How do you grip a surface where a few greasy side chains on strands lie among loops full of charges and amides? A binder has to cover the former while compensating the latter for any water it displaces. That is the problem posed by our target, the large ribosomal subunit protein bL25 from Pseudomonadota.

Here is the target sequence: MLTINATVRKEQGKGASRRLRVANRFPAIVYGGNEEPIAIDLDHNEVINQEHKSEFYADFVNLVIDGKATKVKVKAVQRHEYKPKITHIDFLRA

And here is our starting nanobody: QVQLQESGGGLVQPGGSLRLSCAASGFTVGDYTMNWVRQAPGEGREWVSSILADGGATYYADSVKGRFTIARDNVKNTLYLLMDSLKSDDTAVYYCARRTYWDRSSGGLTHSWGQGTQVTVSS

Here is the predicted structure of the unmutated complex.
């Protein structure tokens, strides 16, 4: 099971999006399990290095959100139209 | 100071509809993830629905999907929960909640809560 580190997003709006891009991070959402969705951000390099492994899509992912582990499945990945960049990920709670 | 005030609850027959409102002050409702949470008698709090700041994406608990709609009005700074096809299982106190930023070094997330509004679905 792959492990990916994440940070909870509290700040939203146009300034927050710019700060993510400058830091080479992208937004994601964790939802399902009849629990409140959690907006997070992820390091692009960390995710892209793991995305090529078959386990990323075929198995659960151990998503560590501010030090707390949550088991999730990758539900959707949004990508830049013409750059090799992930723009958003949907994670579904196990 | 953040304040949330719910209203619009009441007694309704099964199959009926209600619209809950949550008036917010001390922050802009469109800048935060906003939630509806309910608590039935003798039970813990149950998450119902959320609307995200970014893009306004909406999420629903399985038990309410297709019947409830979360919405917001940024001009009035108000969150709404439109409830259709109400069932006895929907009887609960409904709370509006905003996720509160929390310092990573001190631990997790908390919420600012309103006082709640009672919804009773009874034949």
């Amino acid at each position: 099971m792959l492990t990916i580190n994440a940070t909870v997003r509290k700040e939203q709006g146009k300034g927050a999006s710019r700060r993510l891009r400058v830091a080479n991070r992208f937004p994601a959402i964790v939802y399902g399990g009849n629990e409140e969705p959690i907006a997070i951000d992820l390091d692009h390099n960390e995710v892209i290095n793991q995305e090529h492994k078959s386990e990323f899509y075929a198995d659960f992912v151990n998503l560590v959100i501010d030090g707390k582990a949550t088991k999730v499945k990758v539900k959707a990945v949004q990508r830049h139209e013409y750059k090799p960049k992930i723009t958003h990920i949907d994670f579904l709670r196990a | 100071q953040v304040q949330l005030q719910e209203s619009g609850g009441g007694l309704v027959q099964p199959g009926g509809s209600l619209r809950l409102s949550c008036a917010a002050s001390g922050f802009t409702v469109g800048d935060y993830t906003m939630n509806w949470v309910r608590q039935a008698p003798g039970e813990g709090r149950e998450w119902v629905s959320s609307i995200l700041a970014d893009g306004g994406a909406t999420y629903y608990a399985d038990s309410v999907k297709g019947r409830f709609t979360i919405a917001r009005d940024n001009v009035k700074n108000t969150l709404y929960l439109l409830m259709d096809s109400l069932k006895s299982d929907d009887t609960a106190v409904y709370y509006c909640a905003r996720r509160t930023y929390w310092d990573r070094s001190s631990g997790g997330l908390t919420h600012s809560w309103g006082q709640g509004t009672q919804v009773t679905v009874s034949s």

Every structure and outcome you will meet is computed, and none has been measured. Residues are numbered sequentially along each chain, without an antibody numbering scheme.

We begin with S50A in the binder's CDR2, where the serine rests against the target's Pro37. We examine predicted binding, and the result is parity with the starting design. Alanine reaches the same proline, so the hydroxyl seems dispensable. Only improvements are carried forward, so serine stays.

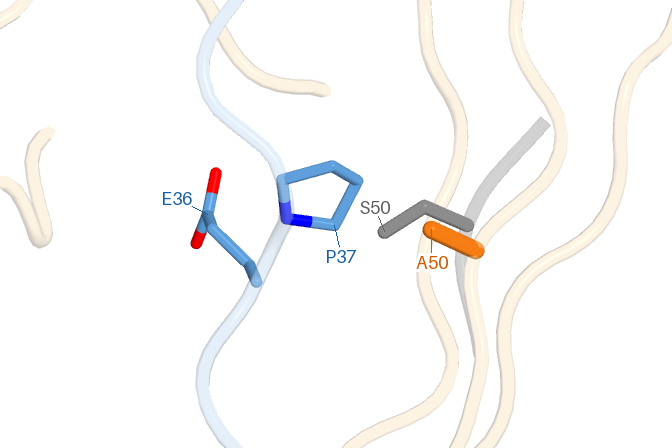
S50A, with the old side chain gray, the new one orange, and target Glu36 and Pro37 blue. In every panel, a dashed line is a polar contact in that particular model; the discussion ignores those that don't recur across predictions.

In CDR3, R104Y replaces an arginine that forms a salt bridge with target Asp66. Should we make it, recognition is predicted to continue about unaltered. Tyrosine still leans on Asp66, which suggests that the charge pair contributes little.

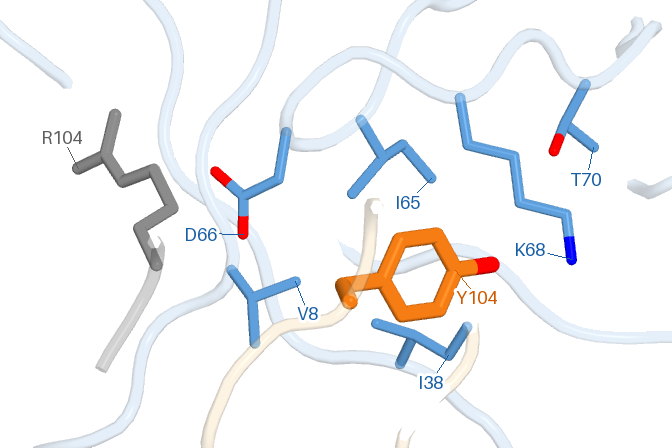
R104Y near target Asp66 and Lys68, with the old binder laid onto the new pose.

Now take Y101W, R104Q and L109D together. The binder's Tyr101 and Leu109 touch target Lys10, while its Arg104 pairs with Asp66. Engineered into the starting design, these mutations roughly preserve modelled binding. Trp101 meets target Glu36 and Ile38, but the other new residues find no steady partner, and the binder's Asn35 and Arg99 lose bonds to Glu36. Gains and losses may cancel.

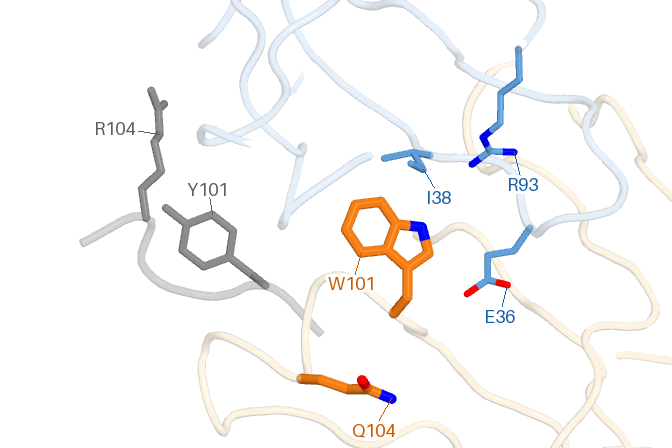
Y101W and R104Q with target Glu36, Ile38 and Arg93, the old binder overlaid on the new pose.

Y32F changes a CDR1 tyrosine with no lasting target contact. We look at computed binding and find it about level. Phenylalanine makes no steady contact either, so the hydroxyl probably matters little here.

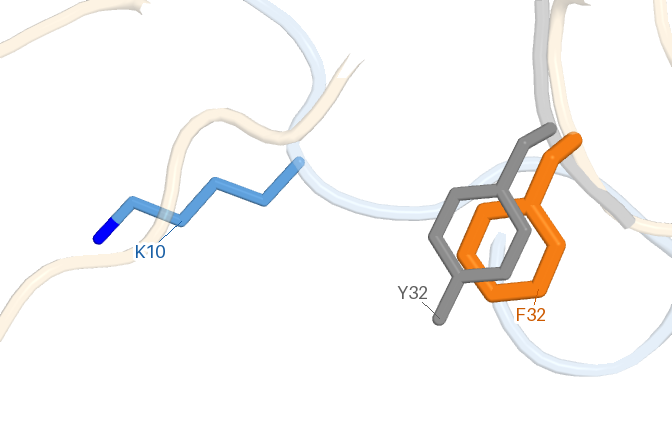
Y32F beside target Lys10.

T110E puts a charge on a CDR3 position that has no regular partner on the target. With this mutation, recognition is expected to stay much the same. The glutamate also remains unengaged, which likely explains the indifference.

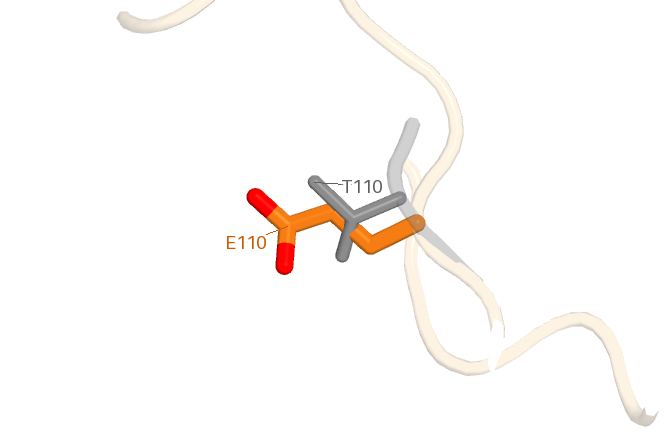
T110E, with no target residue near enough to draw.

Consider N35Y with Y59V. In CDR1, Asn35 hydrogen-bonds to target Glu36; in CDR2, Tyr59 lies against target Tyr31 and Pro37. Together, the mutations greatly loosen predicted binding. No reliable pose emerges, so crowding at 35 and lost packing at 59 are only guesses.

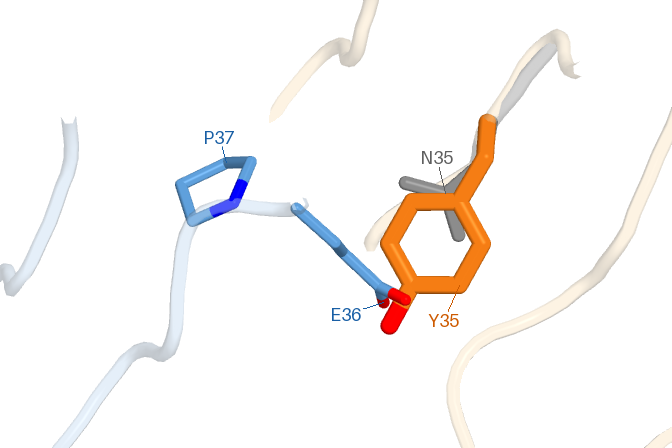
N35Y near target Glu36 and Pro37, with the mutant laid onto the earlier pose.

R99Y replaces a CDR3 arginine that makes a salt bridge to target Glu36 and a hydrogen bond to the Pro37 backbone. We examine predicted binding, and the result is a gain. Tyrosine settles against target Val8 and Lys10, and the binder's Thr33 adds a backbone hydrogen bond with Gln12. These apparently outweigh the lost bonds, and this mutant becomes the best design so far.

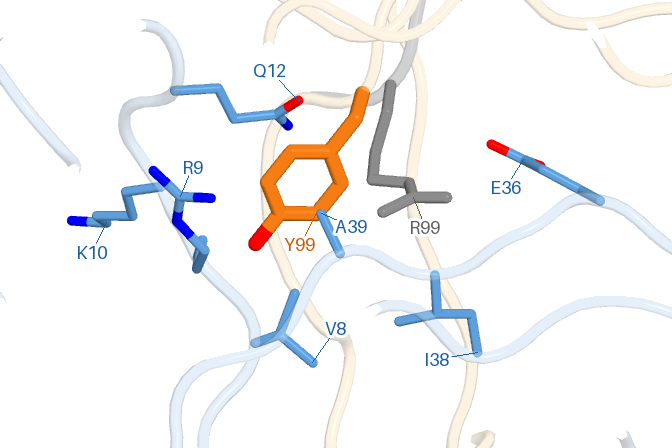
R99Y among target Val8, Lys10 and Glu36.

On that design we try G55D, Y99R and L109Y. Gly55 in CDR2 has no steady contact, Tyr99 touches target Val8 and Lys10, and Leu109 now lies against target Glu36 and Ile38. Should all three be made, recognition is predicted to improve, so we carry them forward. Arg99 recovers its bonds and Asp55 stays free. Tyr109 covers target Val8, Glu36 and Ile38 and hydrogen-bonds to the Ala39 backbone. A ring with a polar tip plausibly suits these strands, though its contribution is not isolated.

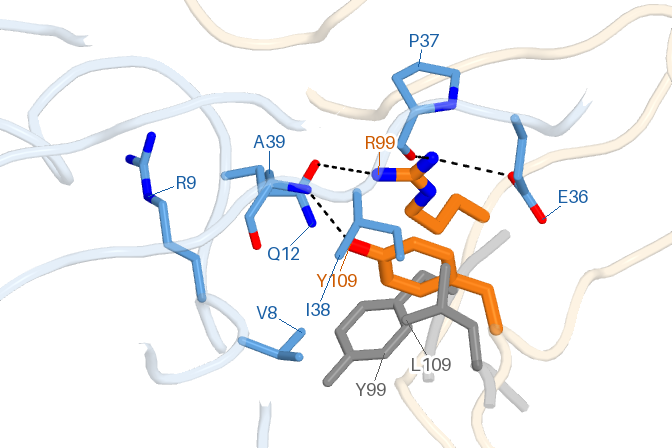
L109Y and Y99R with target Val8, Glu36, Ile38 and Ala39.

Next come R104W and H111D in CDR3, where Arg104 pairs with target Asp66 and His111 hydrogen-bonds to target Glu36. Engineered into the best design so far, they sharply weaken modelled binding. Trp104 rests on Asp66 and makes a backbone hydrogen bond with target Lys68, while Asp111 sits close to Glu36. Since position 104 has tolerated other changes, I suspect repulsion between the carboxylates.

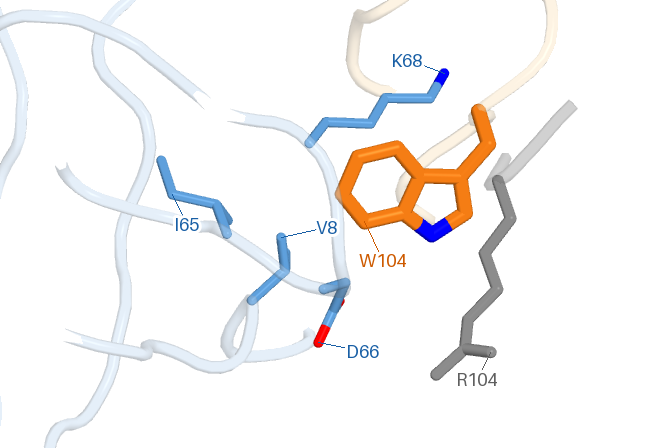
R104W near target Asp66 and Lys68.

W102E and Y109I replace CDR3 aromatics that both cover target Val8 and Ile38, and that hydrogen-bond to Asp66 and the Ala39 backbone, respectively. We check computed binding and find a large loss. Glu102 has no stable contact, and Ile109 keeps Val8 and Ile38 but lacks the hydrogen bond. The binder's Tyr101 gains packing on Val8 and Lys10, apparently without compensating. Either mutation could be responsible.

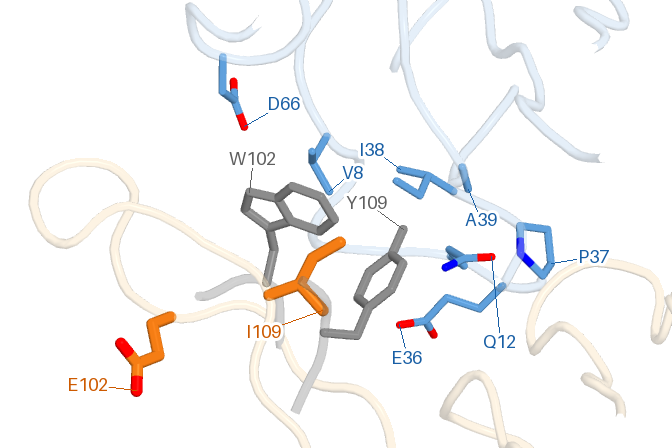
Y109I and W102E with target Val8, Ile38, Ala39 and Asp66.

Now we pair A53P, at a currently unengaged CDR2 alanine, with W102S, at the tryptophan touching target Val8, Ile38 and Asp66. If we make both, recognition is expected to improve, and this becomes the best design so far. Ser102 finds no steady partner, but Pro53 meets target Gln12, the binder's Asp54 meets Gly13, and its Tyr101 settles on Val8 and Lys10. Proline may steady its loop; in any case, the tryptophan is dispensable in this setting.

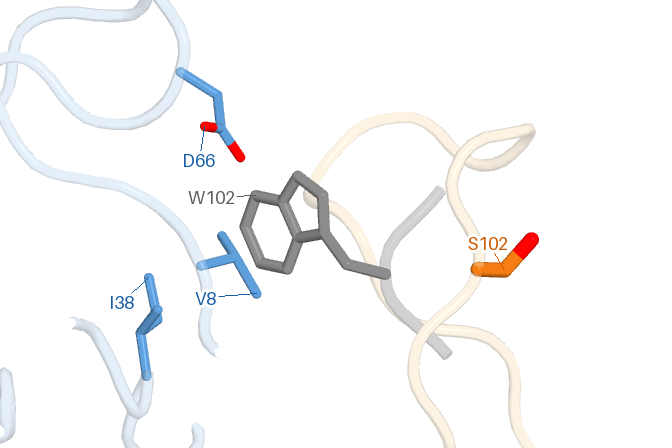
W102S near target Val8, Ile38 and Asp66.

S50F and L52S redistribute bulk in CDR2, where Ser50 touches target Pro37 and Leu52 touches target Ile29. Built in together, they loosen predicted binding severely. Phe50 reaches both target residues, Ser52 disengages, and neighboring contacts rearrange. Perhaps the ring is too large, or perhaps it cannot stand in for the leucine.

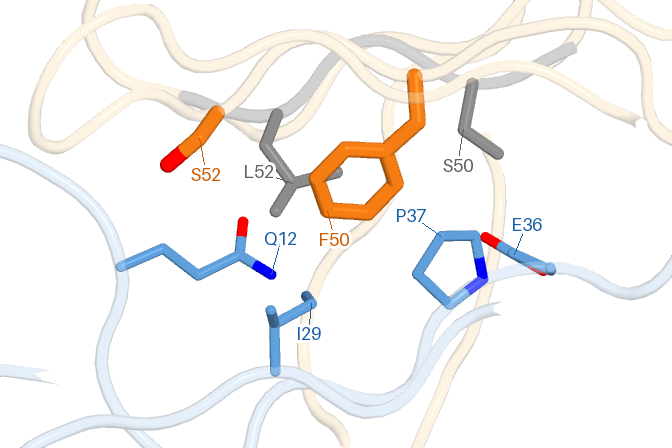
S50F and L52S with target Ile29 and Pro37.

Take T33H with H111K. Thr33 in CDR1 only grazes target Gln12, while His111 hydrogen-bonds to target Glu36. We examine modelled binding, and it falls far below the best design so far. His33 contacts target Pro37 and Lys111 forms a salt bridge with Glu36, but the binder's Asn35 loses its bond there. Geometry around this glutamate may matter more than added charge.

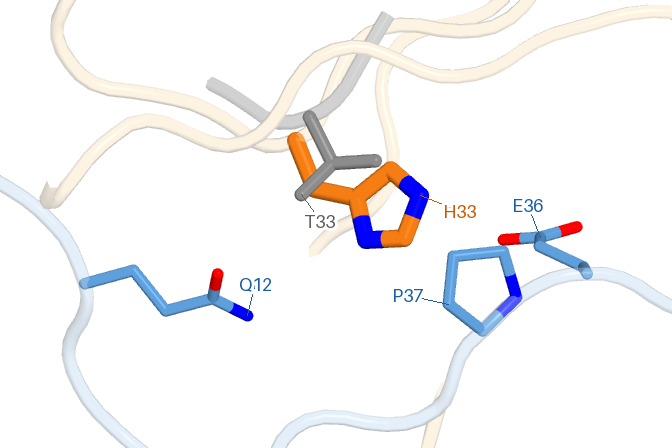
T33H near target Gln12, Glu36 and Pro37.

P53V and Y109A change the proline on target Gln12 and the tyrosine spanning target Val8, Ile38 and Ala39. Should both be made, recognition is predicted to deteriorate greatly. Val53 still touches Gln12, though the binder's Asp54 stops packing against Gly13, and Ala109 holds nothing. The missing tyrosine seems the likelier cause.

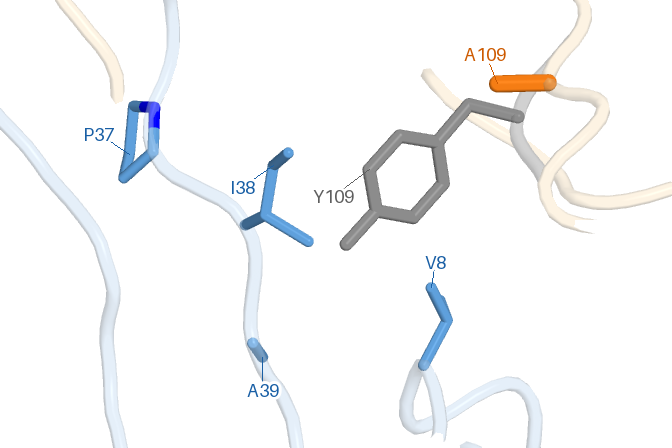
Y109A with target Val8, Ile38 and Ala39.

Another mutant combines S50A, P53N and G108D. Ser50 and Pro53 rest on target Pro37 and Gln12, and Gly108 in CDR3 just brushes target Val8. Together, the mutations greatly weaken computed binding. Ala50 keeps its contact, Asn53 bonds to the backbone of target Glu11, and Asp108 pairs with target Lys68. But the pose shifts, parting the binder's Asp54 from Gly13 and its Tyr109 from Val8. Since S50A alone is neutral in the starting design, suspicion falls on the other two.

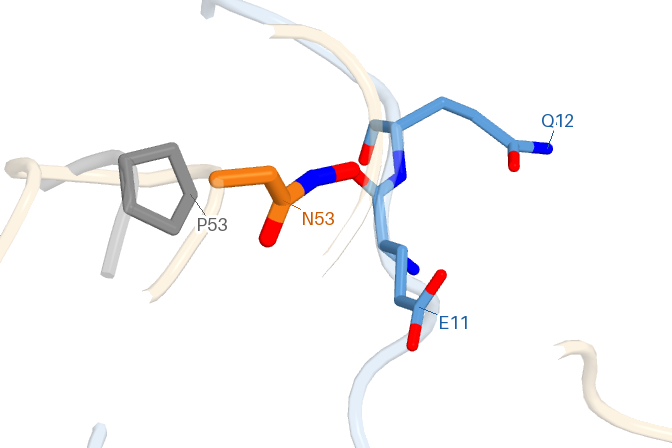
P53N beside target Glu11 and Gln12.

Consider S50Y, Y59K and Y101V. Ser50 touches target Pro37, Tyr59 covers target Tyr31 and Pro37, and Tyr101 lies on target Val8 and Lys10. We look at predicted binding, and the result is a large loss. Without a trustworthy pose, contacts cannot explain it, although added bulk at 50 and lost aromatic packing are both plausible.

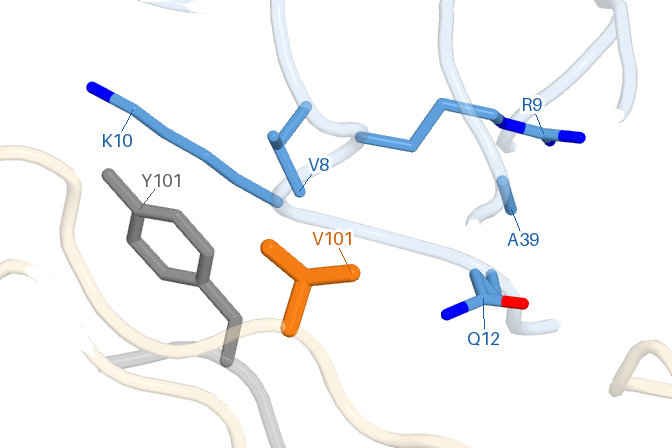
Y101V near target Val8 and Lys10.

N35R changes the CDR1 asparagine that hydrogen-bonds to target Glu36. Should we make it, recognition is expected to deteriorate. Arginine gains a salt bridge to Glu36, but the binder's His111 loses its bond there, and framework Trp47 loses contact with target Asn34. The longer side chain probably disturbs its neighbors.

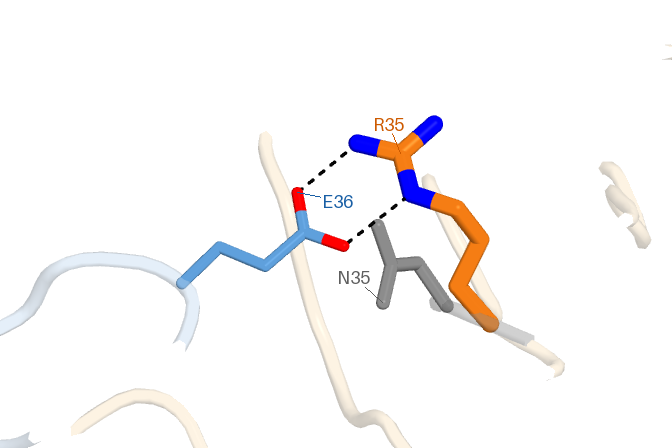
N35R beside target Glu36.

So the best design overall is the one that gains A53P and W102S on top of G55D and L109Y, with Arg99 restored. It is predicted to bind far better than the start, through a confidently modelled interface.

Here is its sequence: QVQLQESGGGLVQPGGSLRLSCAASGFTVGDYTMNWVRQAPGEGREWVSSILPDDGATYYADSVKGRFTIARDNVKNTLYLLMDSLKSDDTAVYYCARRTYSDRSSGGYTHSWGQGTQVTVSS

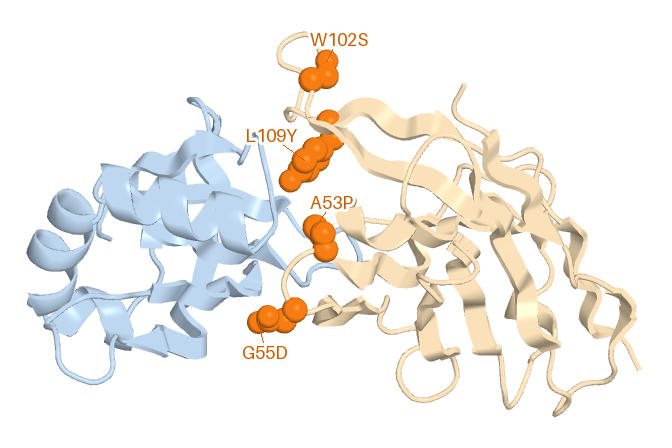
The final complex, with the target pale blue, the binder pale orange, and side chains that differ from the start as orange spheres.

What, then, does this target want? The predictions favor surrounding its Glu36 with well-fitted polar partners: the binder's Asn35, Arg99 and His111, although tyrosine can also serve at 99. They favor binder aromatics, Trp47 and Tyr59, around target Pro37, with a small residue at 50 and Leu52 against target Ile29. In CDR3 they favor Tyr101 on target Val8 and Lys10, and Tyr109 covering target Val8 and Ile38 while bonding to the Ala39 backbone. In CDR2, Pro53 and Asp54 suit the target's Gln12 and Gly13.

Many of these preferences are inferred from combined mutations, so hold them loosely. With that caution, the predictions argue against an acid facing Glu36, bulk at binder positions 35 and 50, giving up the interface tyrosines, and adding a salt bridge at the cost of hydrogen bonds already in place.